Student: The target, an HPt domain-containing protein from Aurantimonas manganoxydans, reads: MVSLAHSLPDDAFPPAGEGALRSPSGQRPIDLVHLARQTAGDRSLEREVLGLFVRHLQLVGVRLETAGGLELRQIAHTLKGACRNVGAFPLADAAEASERSGFDAASLAALRAEVDETLGFVTRLAR

The starting nanobody reads: DVQLVESGGGLVQPGGSLRLSCAYSGSFGKLNKMDWYRQAPGKERELVAGIFIFEFLAADSTNYADSVKGRFTISRDSAKNTVYLQMNSLKPEDTAVYYCNARVYRGGEKYDYWGQGTQVTVSS

A model of the two together, with the target as the first chain:
Amino acid sequence: MVSLAHSLPDDAFPPAGEGALRSPSGQRPIDLVHLARQTAGDRSLEREVLGLFVRHLQLVGVRLETAGGLELRQIAHTLKGACRNVGAFPLADAAEASERSGFDAASLAALRAEVDETLGFVTRLAR
Amino acid sequence: DVQLVESGGGLVQPGGSLRLSCAYSGSFGKLNKMDWYRQAPGKERELVAGIFIFEFLAADSTNYADSVKGRFTISRDSAKNTVYLQMNSLKPEDTAVYYCNARVYRGGEKYDYWGQGTQVTVSS
């Protein structure tokens, strides 16, 4: 049995268009605890990993504009692996959802949005 | 465990070239750094060149000590599990034992591994 025993802030579960969270899912685009674990707390390595990830996301953003068929499957597969390793779990989930839908228009739009959100976050974090 | 085996050292005249190899095997993570270090007699071990290996991004990133930039090149052949150090325009001050080092990031920890070293002698 789950109960809410005390008041929560109004923005603890914000609806779309409201609130204190910048992520559509209410999660940060990157799980920073996961990233720290992957890099054993090595700040120089984190900076290098995030720099390479930014370049990867930029390429994905461009290729998603024109890709179809096999190229889309390859993009999504590679993106999922990279995202899961750095801790970009919302983006990994968006890529998987696109694969499961057969890359329908709605899932691709959501995937592109999540790429942009993640890229923005990582760019600010990596500087 | 990780094993590193260096080869390719030897005696060479100033201005000459050598190519060192570091064959690696064992339990690597998806994120590794492989470096060449050198140690001349009576001196401390110093970094020469390094390569970051990001398996999940299919990308490598290299770095060099200032004393070897433009003369040495680090590279990797993943099919052969080998990292190379191409050394050109060799000078007597490059004489040292060269060591391969792997820093492996696995399970939230980092582990360092060293090879036994290979001698490079540049005759003066």

Where do they meet?

Tutor: On a mostly helical site, where target Leu45, Val49, Leu52, Phe53 and Ala82 offer a hydrophobic surface, with polar Arg37, Asp42, Glu48 and Asn85 nearby. Numbering is sequential along each chain, without an antibody scheme. Every structure and binding outcome here is computed, not measured. Replacements are always in the binder, and each variant is compared with its parent, the best design so far.

Student: What do Lys30 to Arg and Phe52 to Tyr do?

Tutor: Lys30 rests against target Asn85, and Phe52 against target Leu45 and Glu48. The pair is expected to enhance affinity and becomes the parent. Both positions keep their partners. A hydroxyl may suit the polar surroundings of Glu48, but the contacts don't explain the gain.

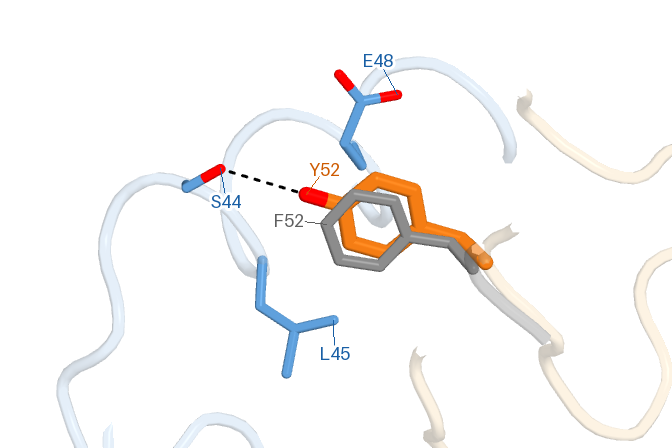
Phe52 to Tyr beside target Ser44, Leu45 and Glu48, with the old side chain gray, the new orange and target residues blue. Dashes in these pictures mark polar contacts in a single prediction; the discussion ignores those that don't recur across predictions.

Student: And Phe56 to Leu with Gly108 to Asn?

Tutor: Phe56 lies on target Gly81 and Ala82, while Gly108 grazes target Arg37 and Ala40. The variant comes out far behind in the prediction. No reliable pose emerges, so the cause is uncertain.

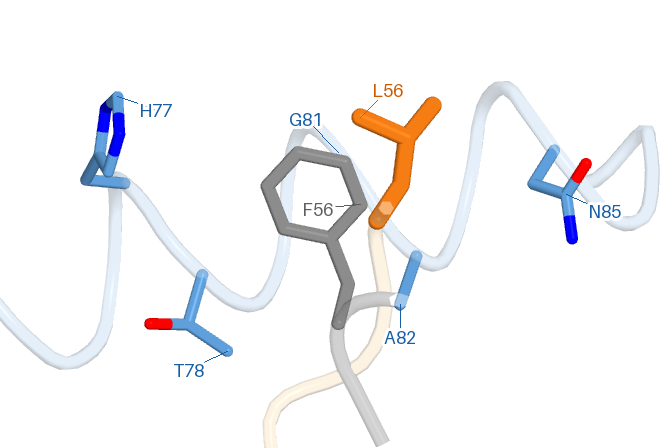
Phe56 to Leu near target Gly81, Ala82 and Asn85.

Student: What about Tyr52 to Phe, Glu55 to Asp and Gly108 to Ile?

Tutor: Tyr52 meets target Leu45 and Glu48; Glu55 only brushes target Asn85, as Gly108 does Arg37 and Ala40. The modelled interface deteriorates sharply, and the binder's placement is doubtful. Branched isoleucine might restrict a loop that glycine leaves flexible.

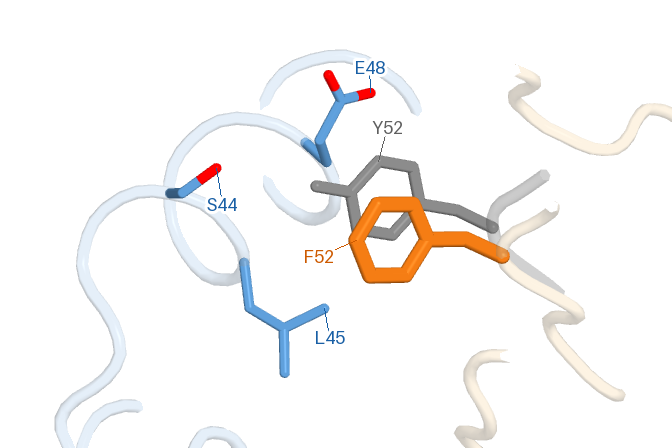
Tyr52 to Phe beside target Ser44, Leu45 and Glu48.

Student: Suppose Met34 to Val accompanies Gly108 to Asn?

Tutor: Met34 has no lasting target contact, and Gly108 only its light touch. This is expected to reduce affinity greatly, with no trustworthy pose. Methionine might support the binder's own fold.

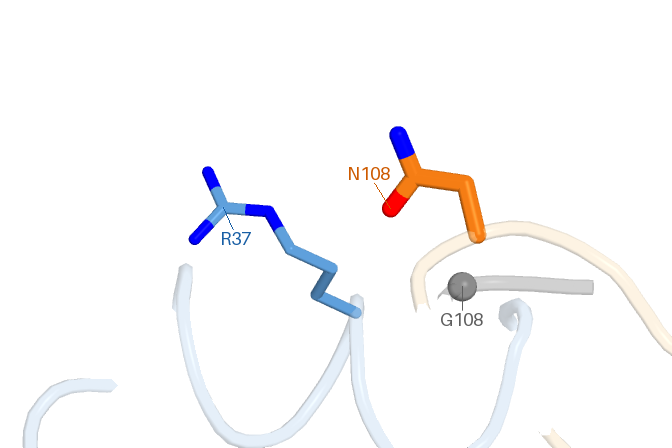
Gly108 to Asn near target Arg37.

Student: How do Tyr52 to Phe, Phe54 to Met and Phe56 to Val fare?

Tutor: Tyr52 and Phe54 share target Leu45 and Glu48, Phe54 also reaches Val49 and Leu52, and Phe56 covers Gly81 and Ala82. The variant falls behind in the prediction, without a dependable pose. Losing two rings may leave the hydrophobic surface poorly covered.

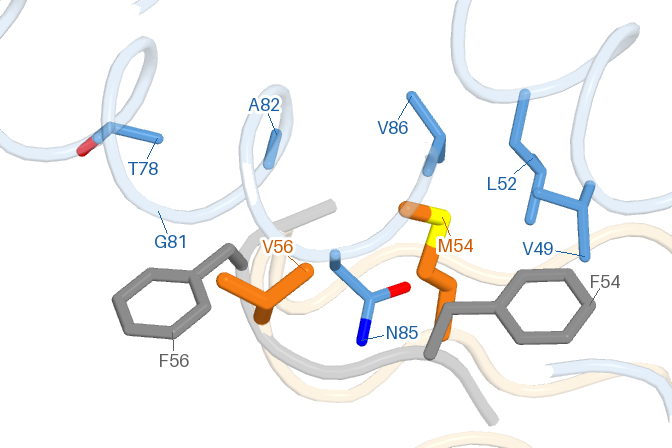
Phe54 to Met and Phe56 to Val near target Val49, Leu52 and Ala82.

Student: What if Phe56 to Leu comes with Gly107 to Tyr?

Tutor: Phe56 sits on target Gly81 and Ala82; Gly107 has no steady partner. Predicted affinity drops steeply, and the pose is unresolved. A bulky ring at 107 could disturb the CDR3 loop.

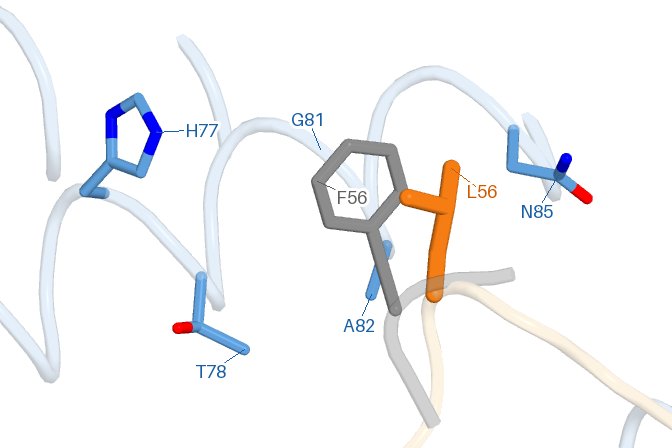
Phe56 to Leu by target Thr78, Gly81 and Ala82.

Student: And Phe28 to Ile with Gly108 to Asn?

Tutor: Phe28 makes no consistent target contact, and Gly108 skims target Arg37 and Ala40. The modelled interface deteriorates badly. With no credible pose, there are no contacts to explain why.

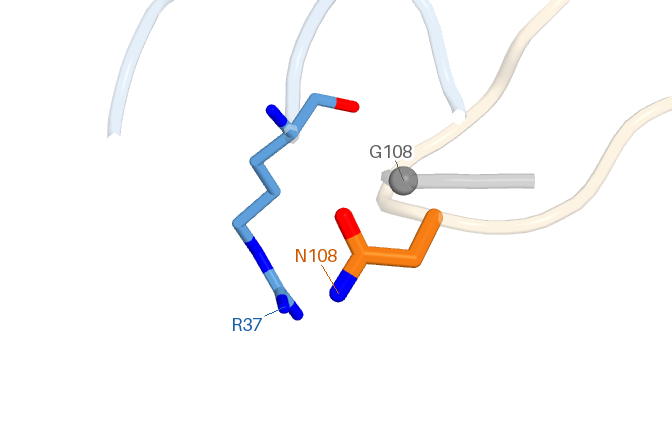
Gly108 to Asn near target Arg37, with the variant laid onto the parent's pose.

Student: What happens with Leu31 to Ser, Arg103 to Lys and Gly108 to Gln?

Tutor: Leu31 nestles against target Gln38, Leu45 and Val49. Arg103 lacks a steady partner, and Gly108 hardly touches the target. A large reduction in affinity is expected, though the pose is uncertain. Small, polar serine probably cannot reproduce leucine's hydrophobic packing.

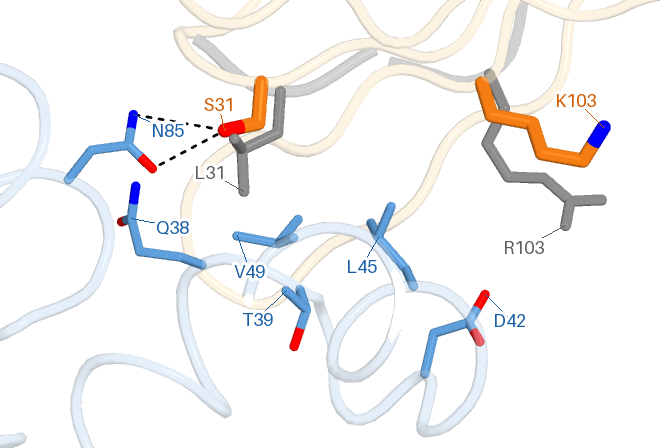
Leu31 to Ser and Arg103 to Lys near target Gln38, Asp42, Leu45 and Val49.

Student: How about Phe54 to Trp and Leu57 to Ile?

Tutor: Phe54 spans target Leu45, Glu48, Val49 and Leu52; binder Leu57 touches target Leu52, His56 and Ala82. The pair comes out behind in the prediction. Trp54 trades Leu45 and Glu48 for Phe53, Asn85 and Val86, and Ile57 loses Leu52. Binder Lys110 gains a salt bridge to target Asp42, but binder Arg30 leaves Asn85 and Leu31 leaves Gln38. The larger ring may displace its neighbours.

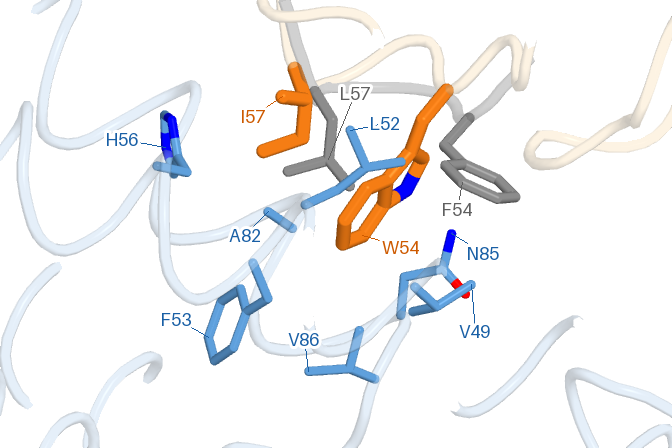
Phe54 to Trp and Leu57 to Ile among target Leu52, Phe53, His56 and Val86.

Student: What of Tyr52 to Arg with Tyr105 to Asn?

Tutor: Tyr52 leans on target Leu45 and Glu48. Tyr105 contacts target Thr39, Asp42 and Leu45, hydrogen bonding to Asp42. Modelled affinity falls a long way, and no convincing pose remains. Both rings leave Leu45, which polar replacements probably cover poorly.

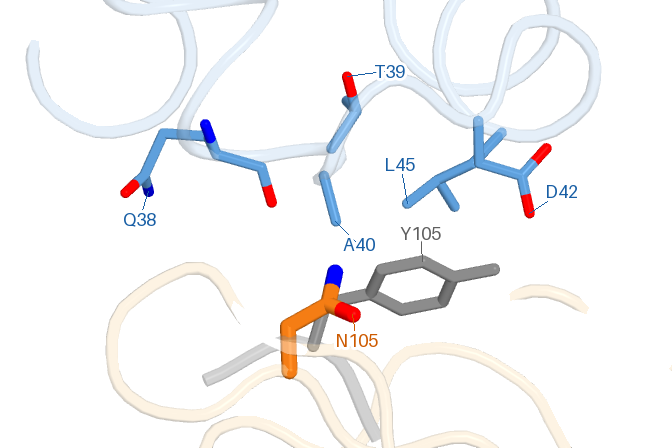
Tyr105 to Asn near target Thr39, Asp42 and Leu45, with the variant laid onto the parent's pose.

Student: And Leu57 to Phe with Gly107 to Ser?

Tutor: Binder Leu57 contacts target Leu52, His56 and Ala82, while Gly107 has no regular contact. The modelled interface improves, making this the parent. Phe57 exchanges His56 for Val49 and Phe53; Ser107 has no steady partner. Binder Lys110 forms a salt bridge with target Asp42, and Leu31 shifts from Val49 to Asn85. Either added hydrophobic packing or a steadier loop could be responsible.

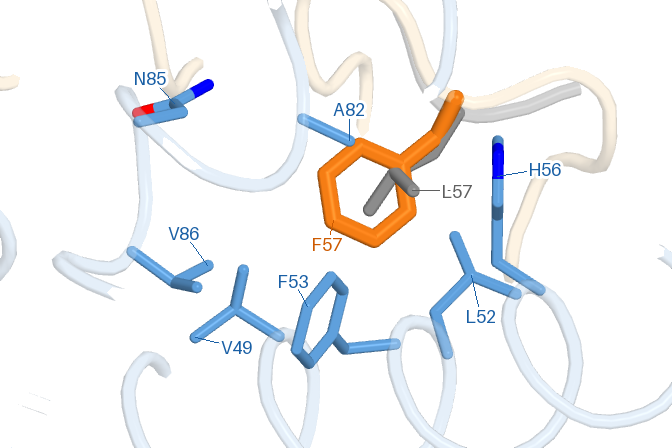
Leu57 to Phe among target Val49, Leu52, Phe53 and Ala82.

Student: What follows from Arg30 to His, Phe57 to Tyr and Tyr105 to Asn?

Tutor: Arg30 touches target Asn85, Phe57 sits among target Val49, Leu52, Phe53 and Ala82, and Tyr105 hydrogen bonds to target Asp42. The prediction puts this far behind, with an unreliable pose. Burying a hydroxyl at 57 or losing the ring at 105 could be costly.

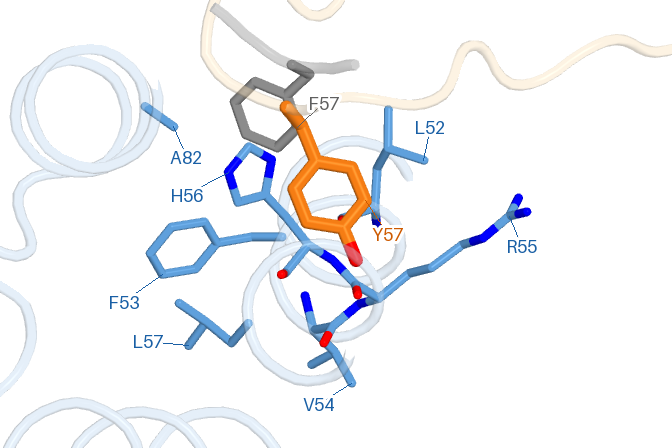
Phe57 to Tyr near target Leu52, Phe53 and His56, with the variant laid onto the parent's pose.

Student: What about Phe56 to Leu, Phe57 to Leu and Gly108 to Asn?

Tutor: Phe56 covers target Gly81 and Ala82, Phe57 occupies the hydrophobic patch, and Gly108 grazes target Arg37 and Ala40. This is expected to enhance affinity greatly, and it becomes the parent. Leu56 adds target Asn85, Leu57 meets Phe53, His56 and Ala82, and Asn108 packs against Arg37 with a backbone-to-backbone hydrogen bond. Binder Tyr52 gains target Ser44, Leu31 returns from Asn85 to Val49, and Phe54 trades Leu45 and Glu48 for Ala82.

Only Ser107 distinguishes this design from the earlier variant pairing Leu56 with Asn108. Serine may shape CDR3 so that the new backbone bond can form.

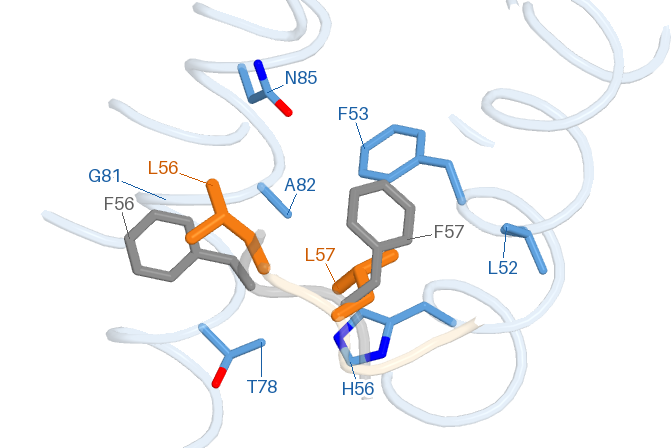
Phe56 to Leu and Phe57 to Leu near target Phe53, His56, Gly81 and Ala82.

Student: How do Tyr52 to Val, Tyr105 to Lys and Glu109 to Ser compare?

Tutor: Tyr52 lies along target Ser44, Leu45 and Glu48, Tyr105 holds Thr39, Asp42 and Leu45, and Glu109 brushes Ala40. The modelled interface deteriorates severely, leaving the pose in doubt. Lysine could complement Asp42, but charge may not make up for two lost rings.

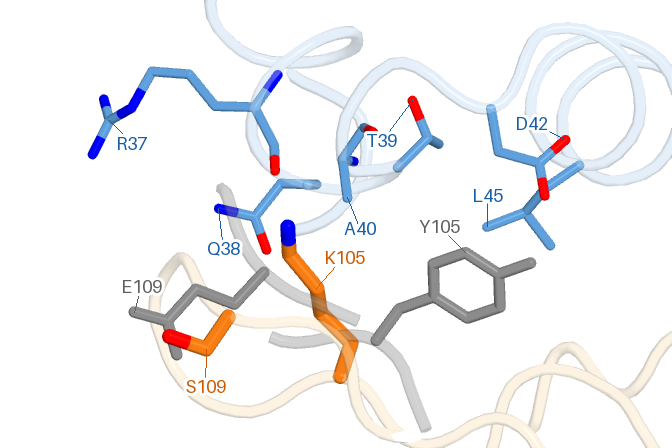
Tyr105 to Lys and Glu109 to Ser near target Ala40, Asp42 and Leu45, with the variant laid onto the parent's pose.

Student: And Tyr52 to Ser with Phe54 to Ala?

Tutor: Tyr52 covers target Ser44, Leu45 and Glu48, and Phe54 contacts Val49, Leu52, Phe53, Ala82 and Val86. The variant comes out far behind in the prediction. The pose shifts: Ser52 has no steady contact, Ala54 touches only Glu48, and binder Leu31 loses Gln38, Leu45 and Val49. The two rings probably help seat the whole binder.

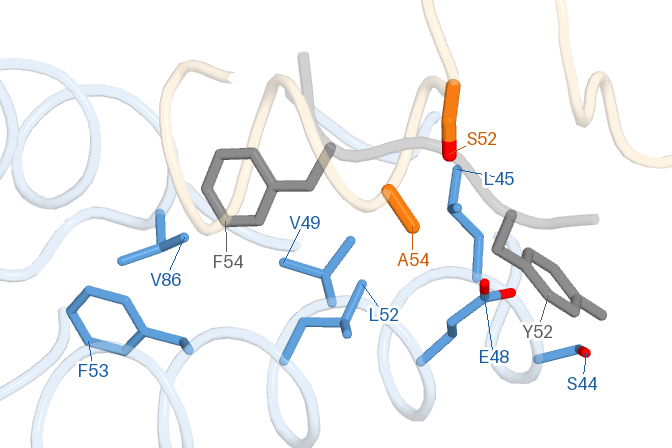
Tyr52 to Ser and Phe54 to Ala near target Leu45, Glu48, Val49 and Leu52.

Student: What about Ser107 to Ala, Glu109 to Gly and Lys110 to Arg?

Tutor: Ser107 now skims target Arg37 and Gln38, Glu109 grazes Ala40, and Lys110 rests on Ala40. Affinity is expected to fall markedly, and no firm pose appears. Such light contacts explain little, so an altered loop shape is plausible.

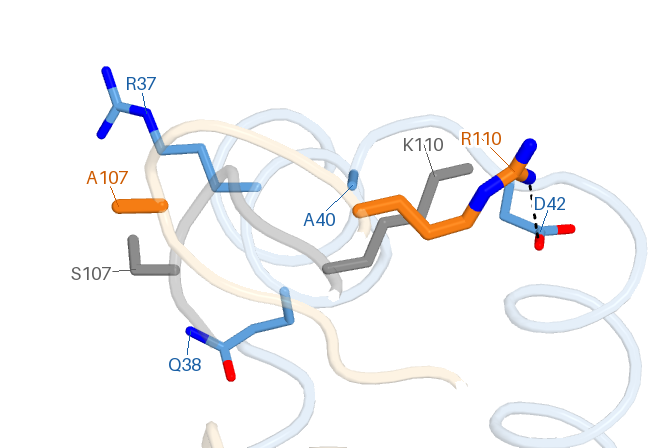
Ser107 to Ala and Lys110 to Arg near target Arg37, Gln38, Ala40 and Asp42.

Student: And Leu31 to Asp, Tyr52 to Ser and Ala59 to Leu?

Tutor: Leu31 contacts target Gln38, Leu45 and Val49, Tyr52 lines Ser44, Leu45 and Glu48, and Ala59 touches target Leu52. The modelled interface deteriorates heavily, with no secure pose. Aspartate would put charge against hydrophobic residues, serine removes packing, and leucine may crowd position 59.

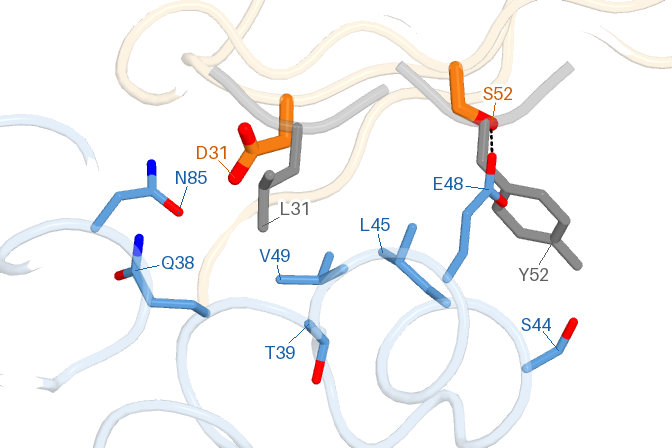
Leu31 to Asp and Tyr52 to Ser near target Gln38, Leu45, Glu48 and Val49.

Student: Which design is best overall?

Tutor: The one carrying Arg30, Tyr52, Leu56, Ser107 and Asn108, far ahead of the start in the prediction and with a confidently modelled interface: DVQLVESGGGLVQPGGSLRLSCAYSGSFGRLNKMDWYRQAPGKERELVAGIYIFELLAADSTNYADSVKGRFTISRDSAKNTVYLQMNSLKPEDTAVYYCNARVYRSNEKYDYWGQGTQVTVSS

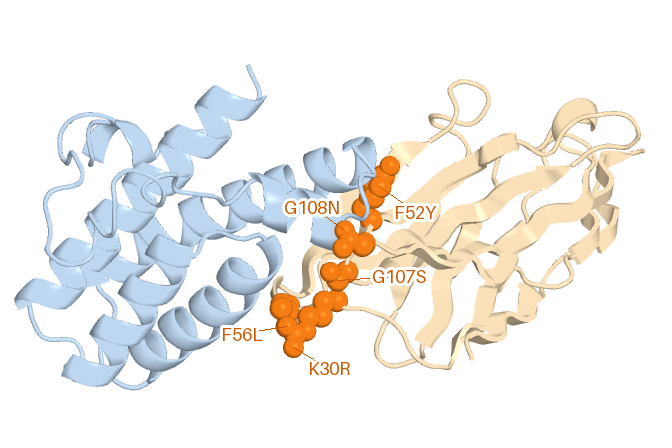
The final complex, with the target pale blue, the binder pale orange and side chains that differ from the start as orange spheres.

Student: So what does this target want from a binder?

Tutor: The predictions favor a hydrophobic centre: binder Leu31 and Tyr52 on target Leu45, Phe54 among Val49, Leu52, Phe53, Ala82 and Val86, and leucines at 56 and 57 around Ala82. At the polar edge, they favor binder Tyr105 hydrogen bonding to target Asp42, Arg103 forming a salt bridge there, and Ser61 hydrogen bonding to Glu48. Asn108, whose backbone pairs with target Arg37, is favored only alongside Ser107.

They disfavor variants with polar residues at 31, without the rings at 52 or 105, or with smaller or larger residues at 54. Since replacements come in groups, those individual preferences remain inferences.